# Side-chain swaps in an antibody against EthD

The starting design is an antibody Fv that sits against a largely helical patch of EthD, an ethyl tert-butyl ether degradation protein from Pseudomonadaceae. Every structure and binding effect described here is predicted by computation, not measured.

Target: MYCVTVIYPRAEDGHFDFDYYRNQHIPHILKLLGDNVQRVELRRGLQAVDGTPAPFHCLLNTHILSAEQFQSVMAANADWVANDIPRYTNLQPIIQIDEIL

Starting design: VH: EVQLVQSGAEVKKPGESLKISCKGSGYWSSLDSIGWVRQMPGKGLEWMGIIYLLFNVARYSPSFQGQVTISADKSITTAYLQWSSLKASDTAMYYCARVQFTRDMNAKDLWGQGTLVTVSS VL: DIVMTQTPLSSPVTLGQPASISCRSSQSLVDSHGDTYLSWLQQRPGQPPRLLIYEASNRYSGVPDRFSGSGAGTDFTLKISRVEAEDVGVYYCMQLFQLPYTFGGGTKVEIK

Predicted starting complex, target first:
Amino acid sequence: MYCVTVIYPRAEDGHFDFDYYRNQHIPHILKLLGDNVQRVELRRGLQAVDGTPAPFHCLLNTHILSAEQFQSVMAANADWVANDIPRYTNLQPIIQIDEIL
Amino acid sequence: EVQLVQSGAEVKKPGESLKISCKGSGYWSSLDSIGWVRQMPGKGLEWMGIIYLLFNVARYSPSFQGQVTISADKSITTAYLQWSSLKASDTAMYYCARVQFTRDMNAKDLWGQGTLVTVSS
Amino acid sequence: DIVMTQTPLSSPVTLGQPASISCRSSQSLVDSHGDTYLSWLQQRPGQPPRLLIYEASNRYSGVPDRFSGSGAGTDFTLKISRVEAEDVGVYYCMQLFQLPYTFGGGTKVEIK
Repeated sequence: MYCVTVIYPRAEDGHFDFDYYRNQHIPHILKLLGDNVQRVELRRGLQAVDGTPAPFHCLLNTHILSAEQFQSVMAANADWVANDIPRYTNLQPIIQIDEIL
Repeated sequence: EVQLVQSGAEVKKPGESLKISCKGSGYWSSLDSIGWVRQMPGKGLEWMGIIYLLFNVARYSPSFQGQVTISADKSITTAYLQWSSLKASDTAMYYCARVQFTRDMNAKDLWGQGTLVTVSS
Repeated sequence: DIVMTQTPLSSPVTLGQPASISCRSSQSLVDSHGDTYLSWLQQRPGQPPRLLIYEASNRYSGVPDRFSGSGAGTDFTLKISRVEAEDVGVYYCMQLFQLPYTFGGGTKVEIK
């Protein structure tokens, strides 16, 4: 079992449209991944533990069965993904594939 | 100031390999995409392909699929266009560009200065 | 592939007079959100291309207001209200709606 973690770090002048992301972008991605997806969790960053601004404005965890299928699907749809991100954010995502222990 | 600086002009013979570069002068966002455009002497612009830095994935125009390789090294903000075996018909000017169409706030249209490739016997 | 047909091939213009360039796409360039994926580029002699207009009608930063774009769907027009000597070059329309991205054949604007 794997997790794809997408992090949108906080940036000065950052903008993030959670309604578009949740209702338009994510559903499209989940349709492309199909039965590979086991769980999805979307988080909005509130603050760091010390009370300073949240280092991550948005975090998405997607539990998947096959990392290879994920990478293949993203490669085949890279144009759509790259063109859709600016519709909801000017933040730059960091994407990581994890093994769930 | 952000620029795309391409490697210098090349004179090659048919059958030789070649790798030309396109270096960004600043930091590249993971959302940046770098396209390659061919302009044969006296002709218009032709789209060759694009690399999406987010996934490190190249996509090619059908007429260039299998003819060239597009790659990037984000650690040195450099994209590449590569031939394994040049043909005389590859003689052209080659431009790199950030071609992603974006909303006004953070978009910047950038083209490299061009790399002239001459392939002759 | 989306075919971009550009007319005229050459547009000789008297200084200070308007120029108009037409571009037609083989299919609509409008997505489900109403956005139009049509750009206009200028290539001055000996220079790389540069962006003039994006999304059919929006001037890029630093582009003089004598340049304007219009149109929707499949028919697009670039206008230069008063041609200046620095406007000499070749103008291209380009679709960014779907891969492979494609260019029009170009229109050479020159002073007569």

Numbering is sequential along each chain; binder residues are marked VH or VL, and unmarked residues belong to the target. VH Phe55 rests on a hydrophobic patch around Met74, VH Tyr52 and VH Arg59 meet the acidic Asp79, and VL Asp31 and VL Asp35 form salt bridges with Arg87.

1. What happens with tyrosine in place of VH Ser33, which has no steady contact, and phenylalanine in place of VH Tyr52, which lies against Ala78, Asp79 and Ala82? Result: Computed binding goes down sharply, and the starting design stays. No reliable pose emerges, so contacts cannot explain the loss.

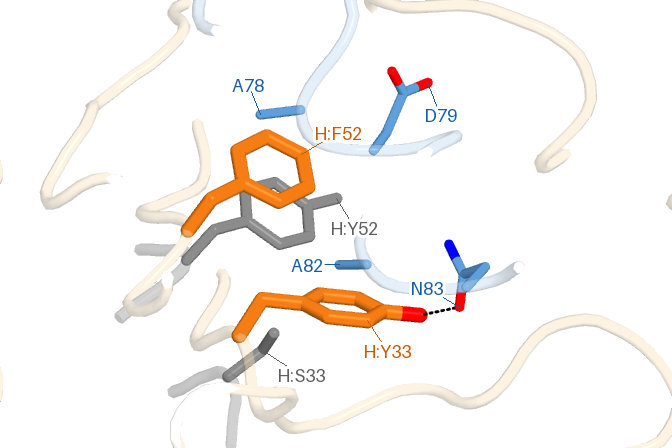
Phenylalanine at VH 52 and tyrosine at VH 33 near Asp79 and Ala82, with old side chains gray, new ones orange and target residues blue. Dashes in these pictures mark polar contacts in a single prediction; the text follows the consensus of the predictions, so the two can differ.

2. VH Ser30 hydrogen-bonds to the Pro93 backbone, VH Val57 touches Ala75 and Ala78, and VL Tyr101 grazes Asn83. What about threonine in place of the first two and arginine in place of the third? Result: Computed binding holds about level, and nothing is kept. VH Thr30 preserves the bond, VH Thr57 loses Ala78, and VL Arg101 pairs with Asp79, so gains and losses may cancel.

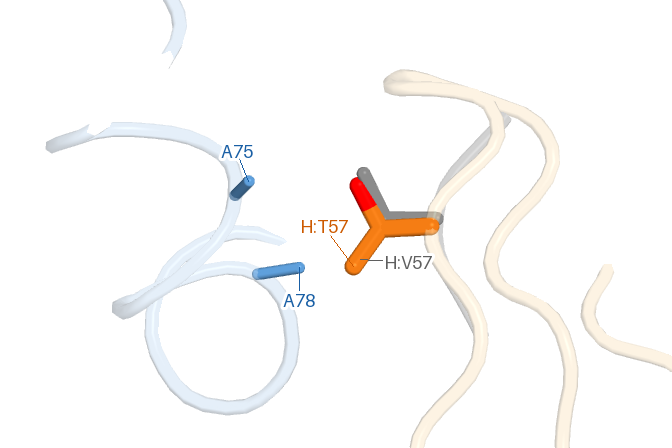
Threonine in place of VH Val57, with Ala75 and Ala78.

3. VH Phe55 covers Met74, Ala78, Val81 and Ile95, while VL His33 touches Tyr20 and Arg87. How does methionine in place of each fare, alongside isoleucine in place of VH Val57? Result: The modelled interaction gets weaker. Isoleucine keeps valine's contacts, but VH Met55 reaches only Met74 and VL Met33 only Tyr20, suggesting that flexible chains cover these surfaces less well than rings.

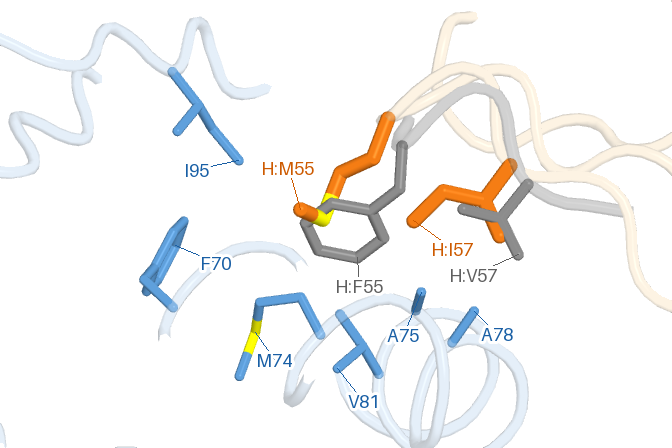
Methionine at VH 55 and isoleucine at VH 57, with Met74, Ala75 and Ala78.

4. What does arginine in place of VL Tyr101, at the edge of Asn83, do alone? Result: Computed binding goes up, making this the best design so far. The arginine forms a salt bridge with Asp79, which also gains a hydrogen bond from VH Tyr52. Charge pairing is the likely benefit, one that the threonines in trial 2 apparently offset.

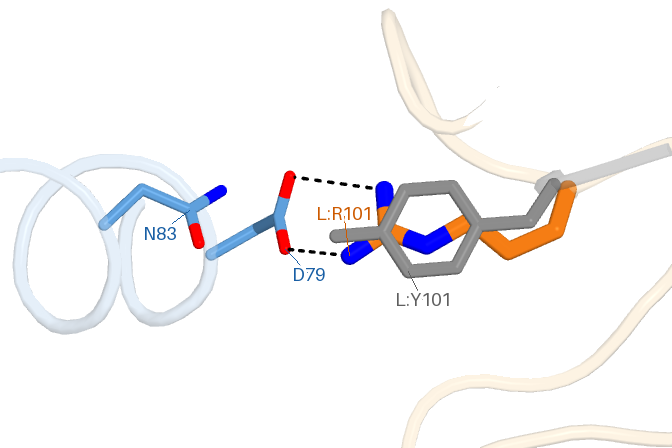
Arginine in place of VL Tyr101, with Asp79 and Asn83.

5. VH Leu54 touches Ile95, VH Val99 has no steady partner, and VL Tyr37 hydrogen-bonds to Arg87. What follows from isoleucine, glutamine and glycine in their respective places? Result: The swaps are expected to enhance affinity, and all carry forward. VH Ile54 still meets Ile95, VL Gly37 gives up the bond, and VH Tyr27 gains one to Gln92. No single swap can be credited.

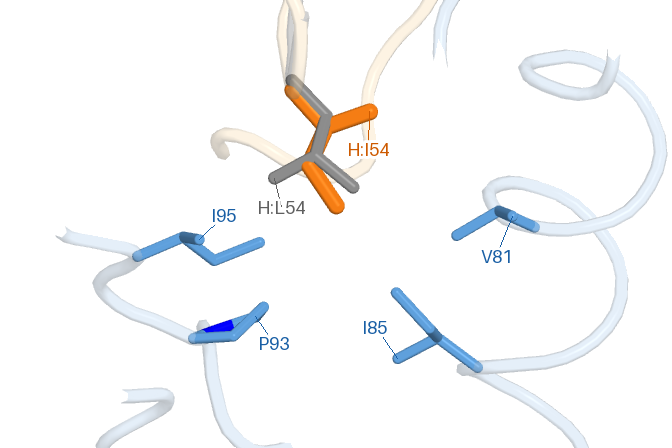
Isoleucine in place of VH Leu54, with Pro93 and Ile95.

6. VL His33 now hydrogen-bonds to Tyr20 and leans on Arg87. What would arginine do in its place? Result: The modelled interaction gets weaker. Arginine touches both residues but loses the hydrogen bond, and its positive charge is probably unwelcome beside Arg87.

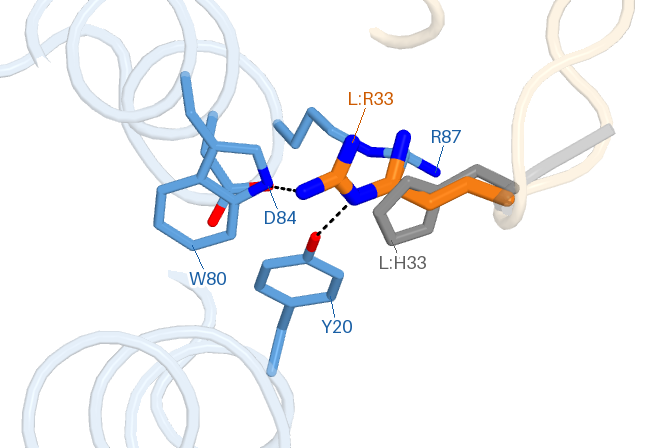
Arginine in place of VL His33, with Tyr20 and Arg87.

7. What about tryptophan in place of VH Tyr52, which touches Ala78 and Ala82 and hydrogen-bonds to Asp79? Result: This swap is expected to reduce affinity. The larger ring still lies against Ala78 and Asp79, but loses Ala82 and the hydrogen bond, which may account for the cost in this setting.

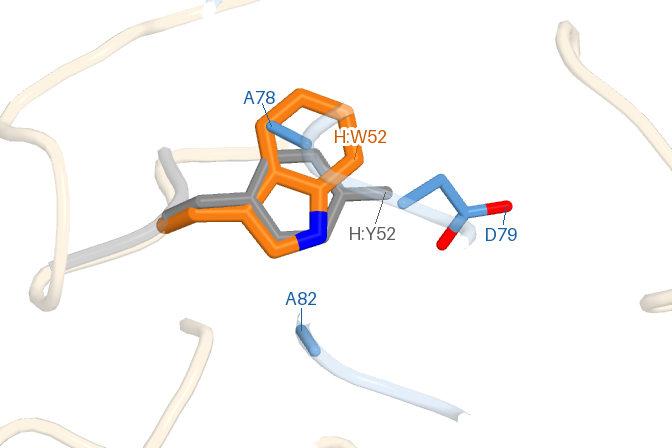
Tryptophan in place of VH Tyr52, with Ala78, Asp79 and Ala82.

8. How does the design respond to tyrosine in place of VH Ser29, beside Gln92, and leucine in place of VH Phe55, on the hydrophobic patch? Result: Computed binding goes down. VH Tyr29 still touches Gln92, whose hydrogen bonding shifts from VH Tyr27 to VH Ser30 and VH Leu31. The smaller VH Leu55 misses Ile95, a plausible source of the loss.

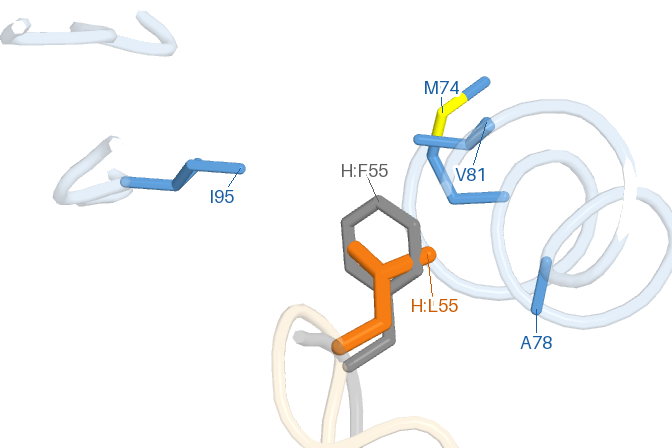
Leucine in place of VH Phe55, with Met74, Val81 and Ile95.

9. VH Ser30 bonds to the Pro93 backbone and VL His33 to Tyr20. What comes of tryptophan in place of both, plus lysine in place of VL Leu99, which touches Asp79? Result: The modelled interaction gets much weaker. The binder cannot be placed with confidence, so crowding by the bulky rings is only a guess.

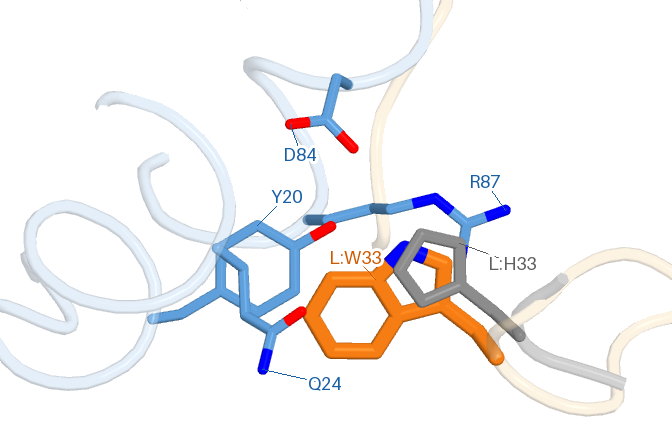
Tryptophan in place of VL His33, laid onto the earlier design's pose, with Tyr20 and Arg87.

10. VH Lys108 makes no lasting contact with the target. What does valine do in its place? Result: Computed binding goes up, and the swap is kept. Valine makes no steady contact either, but VH Phe101 now settles against Ala82 and Asn83, and the VH Ser30 backbone bonds to Gln92. The effect is probably indirect, perhaps through the shape of the CDR-H3 loop.

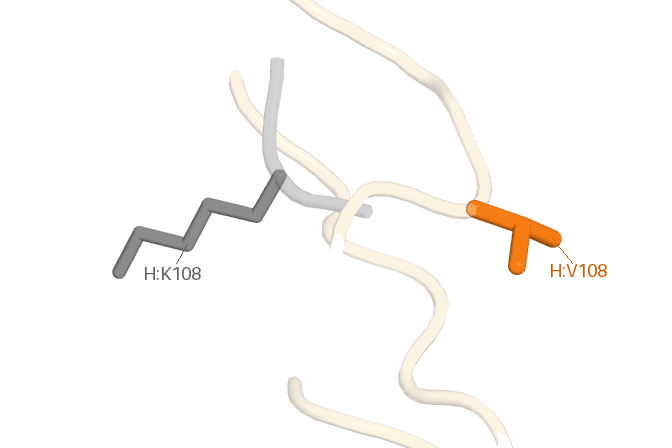
Valine in place of VH Lys108, with the old binder laid onto the new pose.

11. VH Tyr52 and VL Leu99 both touch Asp79, while VL Asp35 pairs with Arg87. What if tryptophan, isoleucine and lysine take their respective places? Result: Predicted affinity is about unchanged, and the best design so far stands. Isoleucine keeps its contact, but the tyrosine's hydrogen bond and the aspartate's salt bridge vanish. A new bond from VH Ser30 to Gln92 may compensate, though the contacts do not fully explain the difference from trial 7.

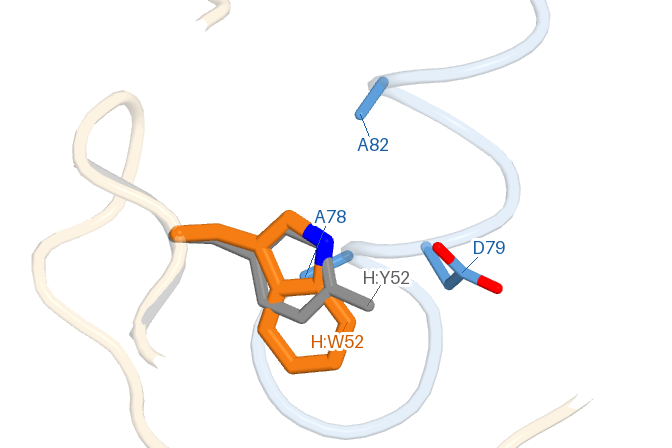
Tryptophan at VH 52, with Ala78, Asp79 and Ala82.

12. What of arginine in place of VH Tyr52 and tyrosine in place of VL His33, the hydrogen-bond partners of Asp79 and Tyr20 respectively? Result: The pair is expected to reduce affinity greatly. With no dependable pose and neither swap tested alone, the cause remains open.

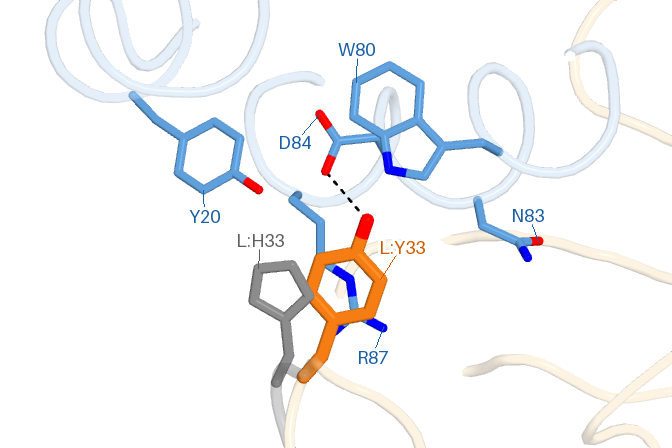
Tyrosine in place of VL His33, with Tyr20 and Arg87.

13. What happens with leucine in place of VH Phe55, on the hydrophobic patch, and glutamine in place of VL Arg101, which pairs with Asp79? Result: Computed binding goes down steeply. Leucine again falls short of Ile95, and neutral glutamine loses the salt bridge. The drop exceeds that in trial 8, consistent with the charge mattering.

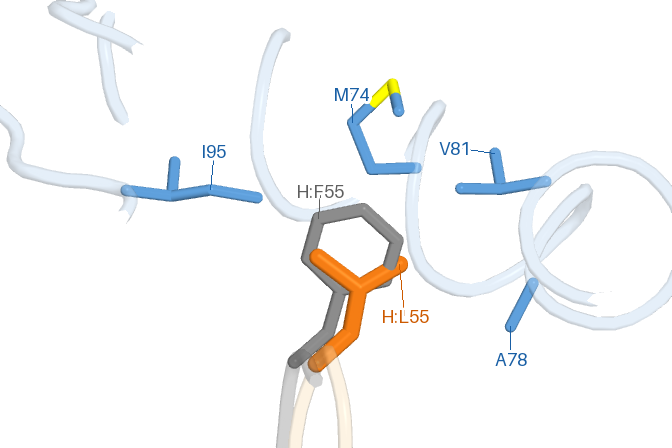
Leucine at VH 55, with Met74, Ala78, Val81 and Ile95.

14. How about arginine in place of VH Phe101, which rests on Ala82 and Asn83, and tyrosine in place of VL Gly37, which lacks a steady partner? Result: The modelled interaction gets stronger, and both swaps carry forward. VH Arg101 keeps the packing while adding a salt bridge to Asp79 and a hydrogen bond to Asn83. VL Tyr37 restores the starting bond to Arg87, so either swap or both may contribute.

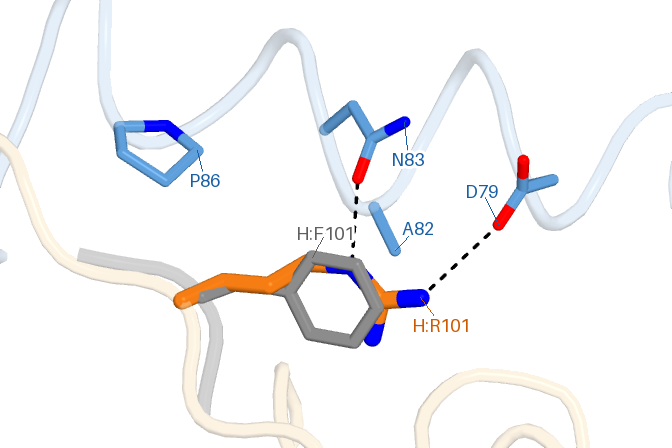
Arginine in place of VH Phe101, with Asp79, Ala82 and Asn83.

15. VH Ile54 touches Ile95, VH Val57 touches Ala75, and VH Gln99 brushes Asn83. What do lysine, tryptophan and histidine do in their respective places? Result: The modelled interaction gets far weaker. Lysine leaves Ile95 to bond with the Pro93 backbone, and histidine finds no steady partner. Tryptophan spreads over Met74, Ala75 and Ala78, possibly displacing VH Phe55, which loses Met74, Ala78 and Val81.

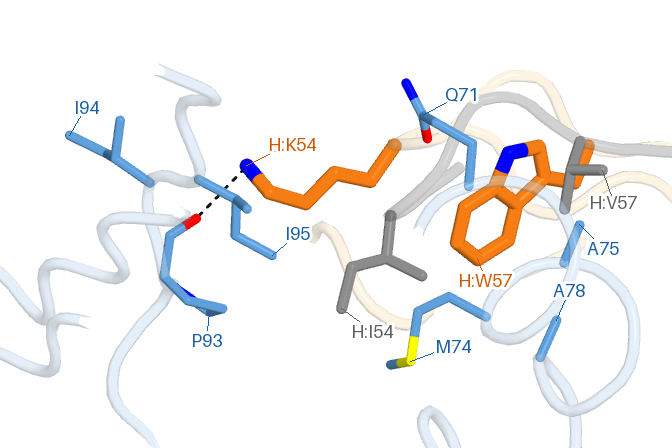
Tryptophan at VH 57 and lysine at VH 54, with Met74, Ala78 and Pro93.

16. What follows from threonine in place of VH Tyr27, now without a steady contact, and glutamine in place of VH Ser29, which hydrogen-bonds to Gln92? Result: Computed binding hardly moves, and neither swap is kept. VH Thr27 stays unengaged, while glutamine keeps the bond and lies against Gln92, suggesting a tolerant edge of the interface.

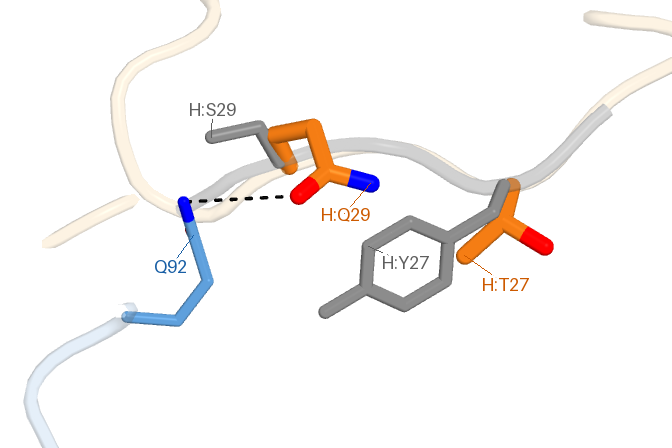
Glutamine at VH 29 and threonine at VH 27, with Gln92.

The best design overall comes from trial 14: VH: EVQLVQSGAEVKKPGESLKISCKGSGYWSSLDSIGWVRQMPGKGLEWMGIIYLIFNVARYSPSFQGQVTISADKSITTAYLQWSSLKASDTAMYYCARQQRTRDMNAVDLWGQGTLVTVSS VL: DIVMTQTPLSSPVTLGQPASISCRSSQSLVDSHGDTYLSWLQQRPGQPPRLLIYEASNRYSGVPDRFSGSGAGTDFTLKISRVEAEDVGVYYCMQLFQLPRTFGGGTKVEIK

Its computed binding is far stronger than that of the start, and its interface is confidently predicted. It differs by VH Ile54, VH Gln99, VH Arg101, VH Val108 and VL Arg101.

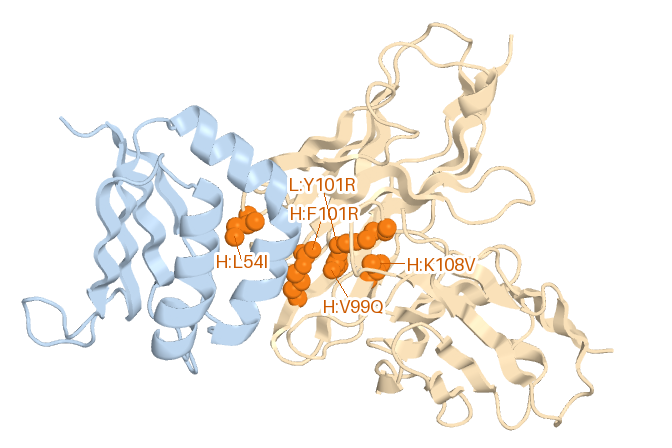
The whole final complex, with the target pale blue, the binder pale orange and side chains that differ from the start as orange spheres.

What, then, does this target want? Around Asp79, the predictions favor positive charge and hydrogen-bond donors: arginine at VL 101, tyrosine at VH 52 and probably arginine at VH 101. On the hydrophobic patch from Met74 to Ile95, they favor phenylalanine at VH 55, flanked by aliphatic side chains at VH 54 and VH 57. Around Arg87, the preferred design offers aspartates at VL 31 and VL 35, tyrosine at VL 37, and a histidine at VL 33 that also bonds to Tyr20. Polar residues at VH 29 and VH 30 serve Gln92, and valine is favored over lysine at VH 108, away from the contact surface.

The predictions argue against arginine at VL 33, beside Arg87. Less certainly, because those swaps come in combinations, they also disfavor giving up the ring at VH 55 or crowding it with bulky neighbors.